The target, the RIO-type serine/threonine-protein kinase Rio1 of Thermoplasma acidophilum: MVFRAVSGKKFVAVKIFKMSTLKFMSIRKYIEGDQRFSKIRIDRNDIVPVWVRKEYTNLMALENAHVPAPKPIGFFKNILVMSYIGTKSGPAPQLKDVEIDEGIYDQVIDGMRRMYANRIVHADLSEYNMLFHRKVYFIDLAQAVDMDHPMAAEFLERDIVNVSNFFQKHGIETDPDKIREYIKKK

The starting design, an 84-residue minibinder: MTKKKFKKFKKELKKENPDPASINLLKDLENDADGLESFDASDIGKDGKPSEKFYKKLKVLTLMILYENGWPDIKYKDLKVEPI

The two are predicted to dock like this:
Amino acid sequence: MVFRAVSGKKFVAVKIFKMSTLKFMSIRKYIEGDQRFSKIRIDRNDIVPVWVRKEYTNLMALENAHVPAPKPIGFFKNILVMSYIGTKSGPAPQLKDVEIDEGIYDQVIDGMRRMYANRIVHADLSEYNMLFHRKVYFIDLAQAVDMDHPMAAEFLERDIVNVSNFFQKHGIETDPDKIREYIKKK
Amino acid sequence: MTKKKFKKFKKELKKENPDPASINLLKDLENDADGLESFDASDIGKDGKPSEKFYKKLKVLTLMILYENGWPDIKYKDLKVEPI
Repeated sequence: MVFRAVSGKKFVAVKIFKMSTLKFMSIRKYIEGDQRFSKIRIDRNDIVPVWVRKEYTNLMALENAHVPAPKPIGFFKNILVMSYIGTKSGPAPQLKDVEIDEGIYDQVIDGMRRMYANRIVHADLSEYNMLFHRKVYFIDLAQAVDMDHPMAAEFLERDIVNVSNFFQKHGIETDPDKIREYIKKK
Repeated sequence: MTKKKFKKFKKELKKENPDPASINLLKDLENDADGLESFDASDIGKDGKPSEKFYKKLKVLTLMILYENGWPDIKYKDLKVEPI
């Protein structure tokens, strides 16, 4: 669940993390292969704080890679505070709800290229996990992994296919091969 | 958060006369309670929406996080937490 905290003209986003049995089973693989968290016991009692810390750490990594994303401010237990992306009237729309053009496409693949150059794979990239507010922002980074993760290549390919399918559906001339070549270009 | 910084945060918060739910939350946190469970079924209303008690707790926890991370100028009375 995501909330907004407001003080005058200052806004922050507040994300509360909750686990279910099905979500617990699906998120274990993103933690188990991540060497930054390799020593942590993975069960329901301990996984939520790890997941919060993973999102915080991944948001810091995106900031250092100059990939537009919420700036992480801090966390406590199951709560993450980060910069708010939107206006007084509401949050920025997801790309699924935005009129798509080549400028937006260029920003998305550039963000993916920057993540790859910095050894980051989003691992859940889609039109639901990108916002538009004057530029494209990448969100929902808890599952994101380092290239040392055993499944990193599979996750990256899935991201490429998802992004390709979305932009093809909106009239952008692209395919997974074009995106993969651009992302991995030196 | 250090015990010292938490005590200072608590002192500053209490100057603003927060509601009883906020005081009880601070008490639970001071006793090293598992504050993760501070959002339980009683914090969700009959309609499945967050209760006023939920928002009061979230406000305090948000303020504490902001205070710890370089935002000490935001006052309890001036912070509003709302759904997106």

The site lay mainly on target strands. Binder helix 3 covered a hydrophobic patch formed by target F3, V14, I16, F76 and I79, while the binder's C-terminal strand made backbone hydrogen bonds with target R4 and V6. All structures and outcomes were computed, with each binding verdict drawn from a predicted interface score rather than a measurement. Each design mutated the template, the best binder so far.

## Design 1

G35R, E82S and I84L replaced a loop glycine without steady target contacts, a glutamate salt-bridged to target R4, and the terminal isoleucine, which lay against target V2, F3, R4, Y84 and P91. The design scored about level with the template. L84 kept those neighbours, and S82 held R4 through its backbone alone, suggesting that the salt bridge was dispensable.

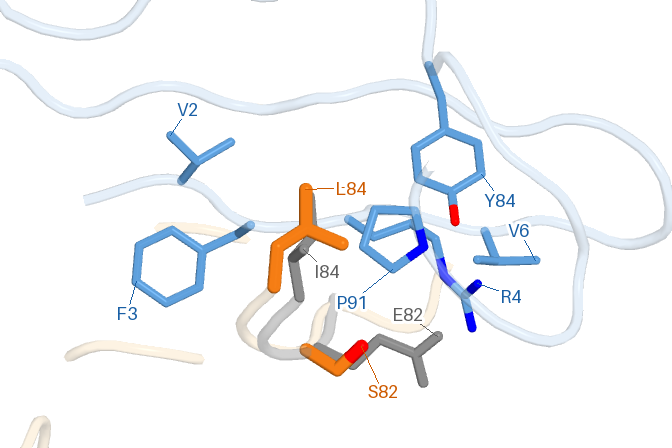
I84L and E82S near target V2, F3 and R4, with old side chains gray, new ones orange and target residues blue. Only one of the repeated predictions is pictured each time, with dashes for its possible hydrogen bonds; only those that persist from model to model count as bonds in the text.

## Design 2

Before A33Q, F39M and V81S, A33 grazed target K77, F39 rested on target I79, and binder V81 met target A5. The score hardly moved. M39 shifted to target M1 and K18, and S81 loosened its contact. New backbone hydrogen bonds, including one from Q33 to K77, may have offset lost packing.

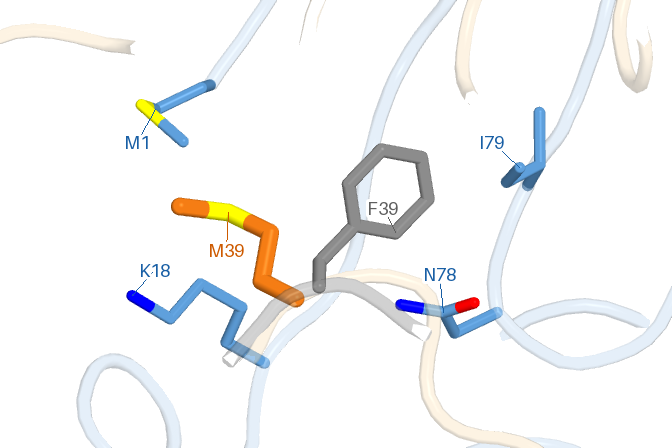
F39M among target M1, K18, N78 and I79.

## Design 3

P83A and I84L altered the binder's end, where P83 brushed target F3 and I84 nestled between target V2 and P91, among others. This pair roughly tied with the template. A83 packed against F3 and L84 retained the isoleucine's partners, so both swaps appeared tolerated.

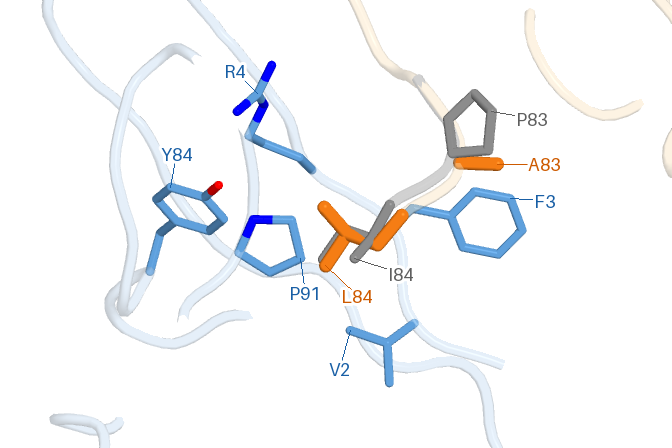
P83A and I84L beside target V2, F3, Y84 and P91.

## Design 4

P83W put a large ring where proline had only skimmed target F3. The score stayed much the same. W83 reached target M1 and F3, but extra contact at this strand position apparently added little.

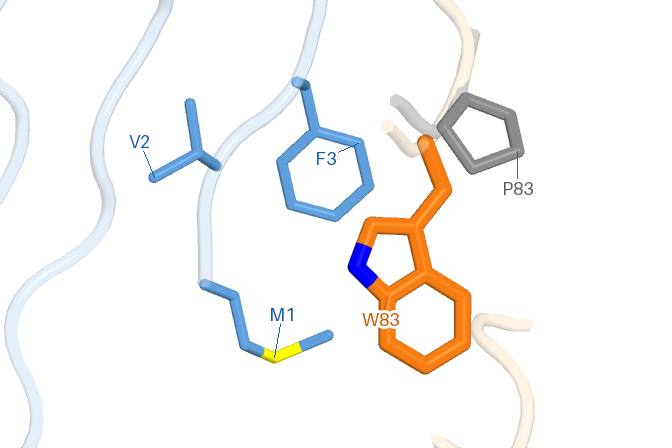
P83W with target M1, V2 and F3.

## Design 5

L66F enlarged a helix 3 leucine lightly touching target V12, I73 and V81, while E82Q neutralized the partner of target R4. Together they scored slightly below the template. F66 packed against V12 and Q82 hydrogen-bonded to R4, but binder contacts with target A5, S7 and V14 were lost. Since design 1 tolerated losing the charge, the bulkier ring was the likelier cause.

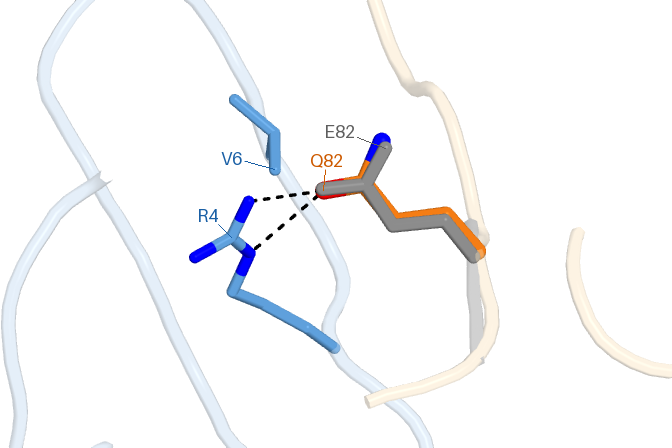
E82Q beside target R4 and V6.

## Design 6

F9N changed a helix 1 residue with no lasting target contact, and L36S a loop residue grazing target K77 and N78. Little changed in the score. S36 met target V48 and P49 and formed a backbone hydrogen bond with N78, perhaps balancing the departure of binder L29 and M64 from target F76.

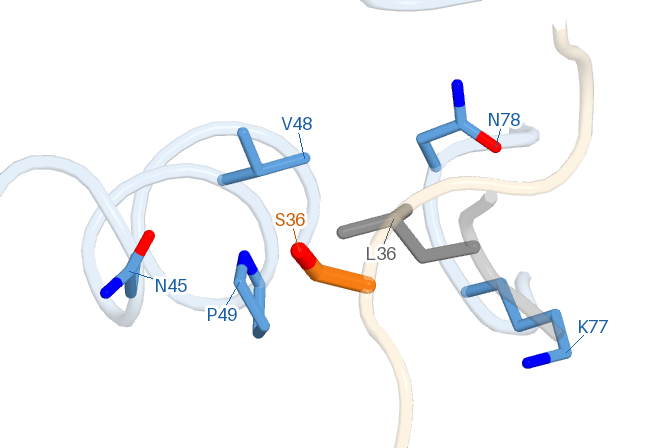
L36S near target V48, P49 and N78.

## Design 7

S38P replaced a loop serine that had no steady partner on the target. It scored above the template and took its place. P38 packed against target K77, which also gained a hydrogen bond from the backbone of binder L36. Proline restricts backbone rotation and may have held the loop in a suitable shape.

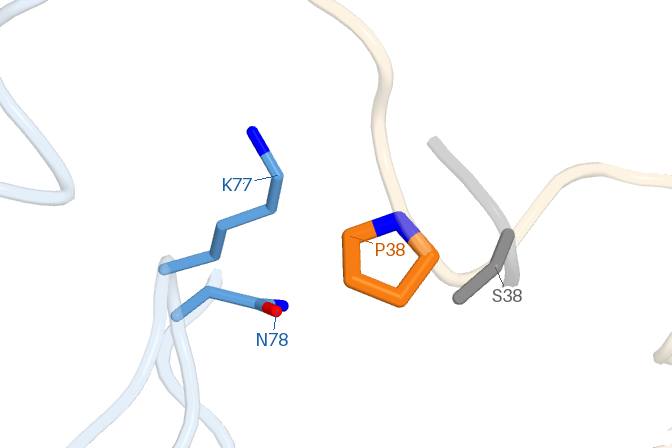
S38P next to target K77 and N78.

## Design 8

I23L, L36E and E37D came together. I23, in helix 2, lacked steady target contacts, L36 bonded to target K77, and E37 brushed target N78. Scoring slightly above the template, this design was carried forward. E36 met target P49, while D37 formed a salt bridge with target K18 and a hydrogen bond to N78. The shorter acid plausibly fitted this polar spot better, though its effect was not isolated.

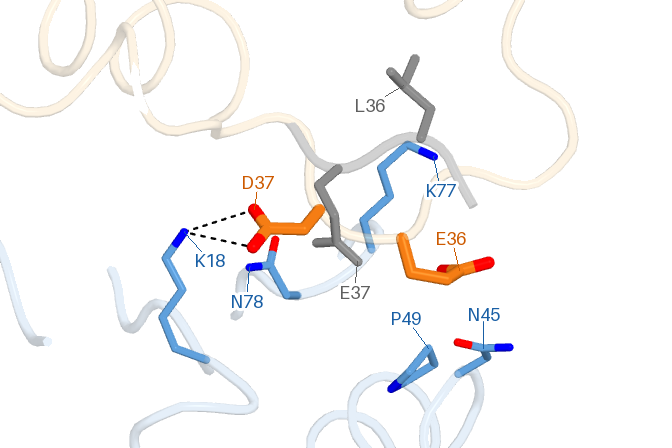
L36E and E37D near target K18, P49 and N78, with the old binder overlaid on the new pose.

## Design 9

G35I and I84L changed a glycine whose backbone bonded to target K77 and the terminal residue beside target F3 and P91. The result scored above the template and replaced it. I35 kept the bond, binder A33 added another to K77, and L84 held its packing except with target Y84. Replacing flexible glycine may have steadied the loop, as earlier designs containing I84L were neutral, but neither mutation was tested alone.

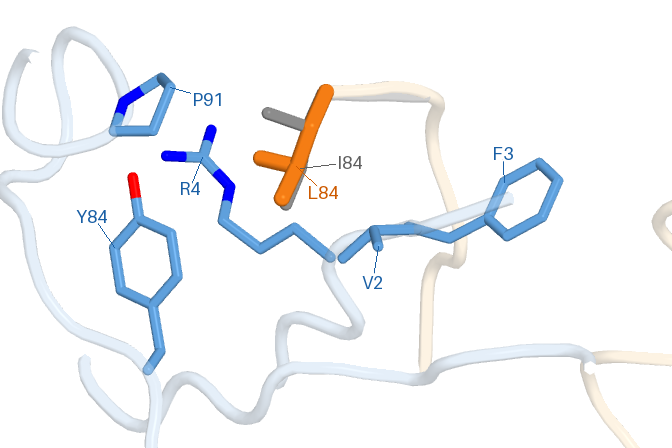
I84L among target V2, F3, R4, Y84 and P91.

## Design 10

K57P changed a helix 3 lysine without steady target contacts, and L84I restored isoleucine beside target F3 and P91. The score fell far below the template's. I84 regained target Y84, but binder F54 and L58 lost target M1 and V14, respectively. Proline lacks the amide hydrogen needed for helical bonding and probably distorted the main interface helix.

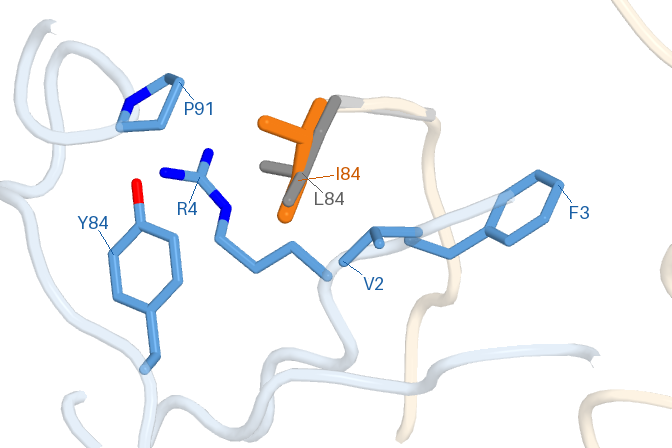
L84I with target F3, R4, Y84 and P91.

## Design 11

L66A shortened the helix 3 leucine that now rested on target V12. It scored below the template. A66 made no steady target contact, probably leaving a gap. Taken with design 5, this suggested that leucine was about the size this space accommodated.

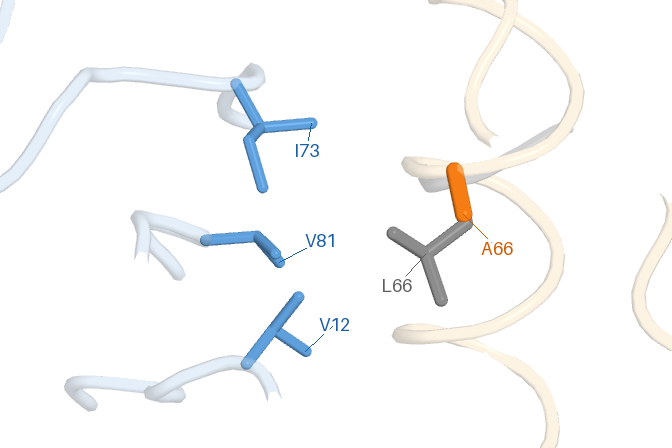
L66A facing target V12, I73 and V81.

## Design 12

P38S, V81I and L84I altered the proline now grazing target K77, N78 and I79, the valine on target A5, and the leucine beside target F3. This combination scored far below the template. Binder I81 added contact with F3 and S38 bonded to N78, but D37 lost its bonds to target K18 and N78. Losing the proline's restraint would fit design 7, although the other mutations may have contributed.

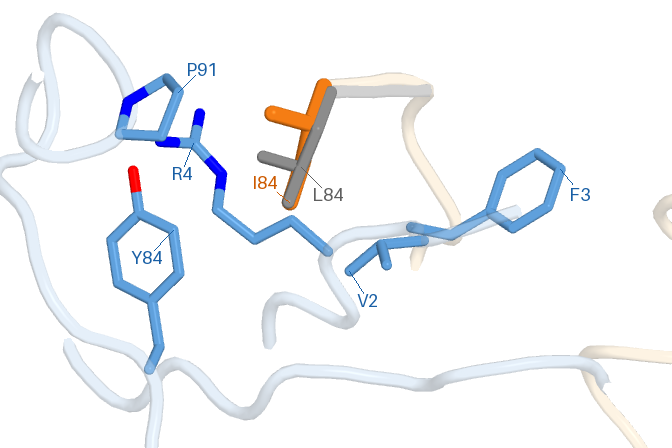
L84I near target V2, F3, R4 and P91.

## Design 13

L29Y, D37S and L58T replaced a leucine on target F76, the aspartate paired with target K18, and a leucine spanning target F3, V14, I16 and I79. The design landed far below the template. Y29 kept F76, but S37 lost the salt bridge and T58 scarcely reached the patch. A small polar residue in the hydrophobic centre was a likely cost, inseparable here from the other changes.

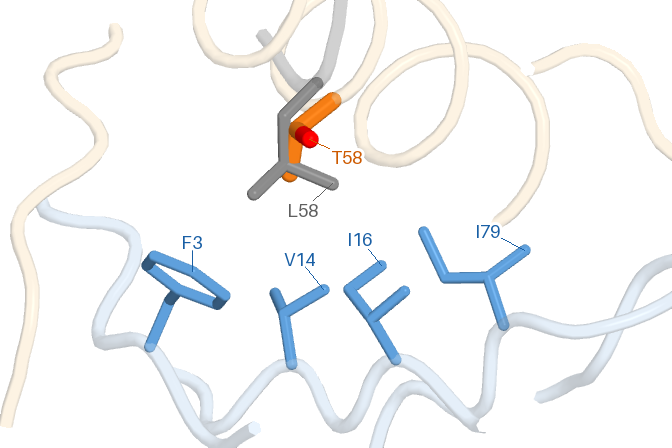
L58T over target F3, V14, I16 and I79.

## Design 14

I74L reshaped a loop side chain resting on target S7. It scored about even with the template. L74 touched S7 only lightly, suggesting that this peripheral contact mattered little.

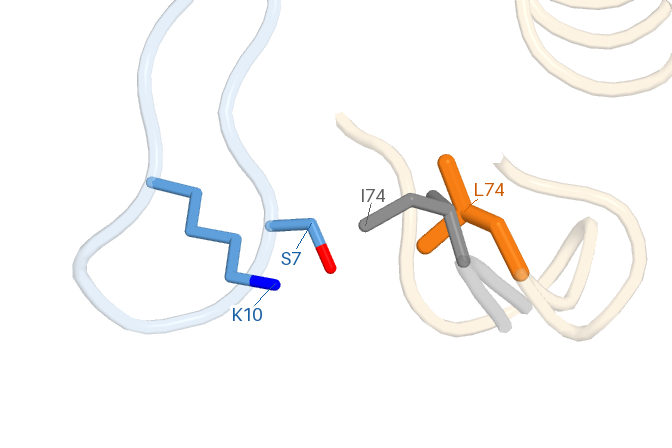
I74L beside target S7 and K10.

## Design 15

F39Y added a hydroxyl to the loop ring lying against target I16 and I79. The mutant scored below the template. Y39 kept both partners, so its contacts did not explain the drop; a polar group may have been costly in these hydrophobic surroundings.

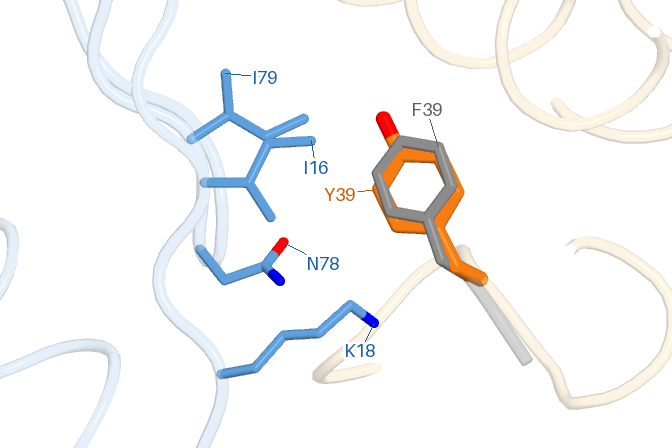
F39Y with target I16, K18, N78 and I79.

## Design 16

E82T and P83A changed the strand residues that salt-bridged to target R4 and brushed target F3. The score was essentially unchanged. A83 packed against F3 and T82 kept only the backbone bond to R4, again implying that strand pairing did not need the charge.

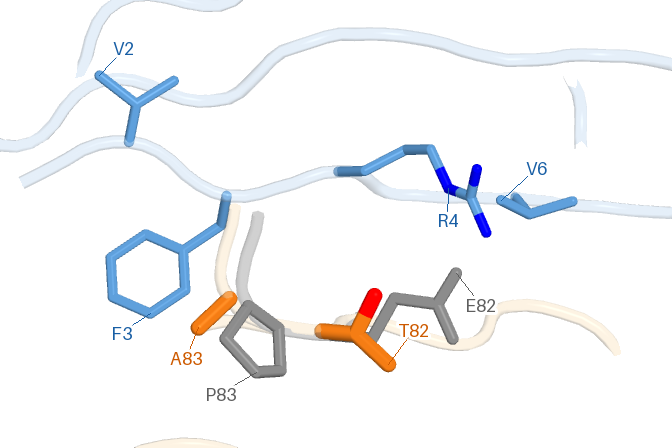
E82T and P83A along target V2, F3, R4 and V6.

## Design 17

F39I and N69S replaced the ring on target I16 and I79 and a helix 3 asparagine on target I73. The pair scored below the template. S69 retained its contact, whereas I39 traded its packing for a backbone hydrogen bond to target K18, making the lost ring the more probable cause.

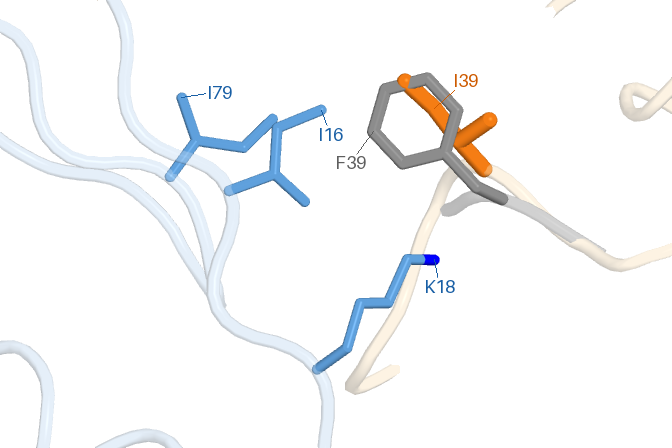
F39I near target I16, K18 and I79.

## What the target favored

Design 9 was the best overall, scoring far above the start with a confidently predicted interface. It carried I23L, G35I, L36E, E37D, S38P and I84L.

Its sequence: MTKKKFKKFKKELKKENPDPASLNLLKDLENDADIEDPFDASDIGKDGKPSEKFYKKLKVLTLMILYENGWPDIKYKDLKVEPL

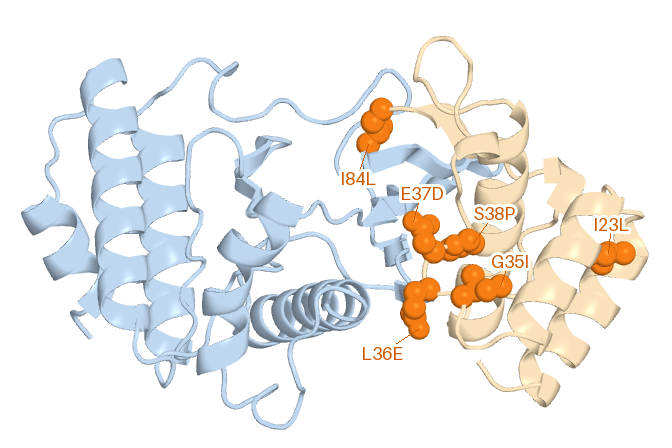
The final complex, with the target pale blue, the binder pale orange and side chains differing from the start as orange spheres.

The predictions favored a hydrophobic face on binder helix 3, with F54, L58, L61 and I65 covering the target's strands and leucine at position 66. In the binder's loop they favored proline at 38 and phenylalanine at 39 and, less certainly, isoleucine at 35 and aspartate at 37, beside target K18, K77 and N78. The terminal strand paired with the target through its backbone, tolerating several side chains at binder positions 82 and 83 and apparently either leucine or isoleucine at 84.

The predictions disfavored alanine at binder position 66 and tyrosine at 39. Combined mutations also argued against proline within helix 3, a small polar residue at 58, isoleucine at 39 and a return to serine at 38.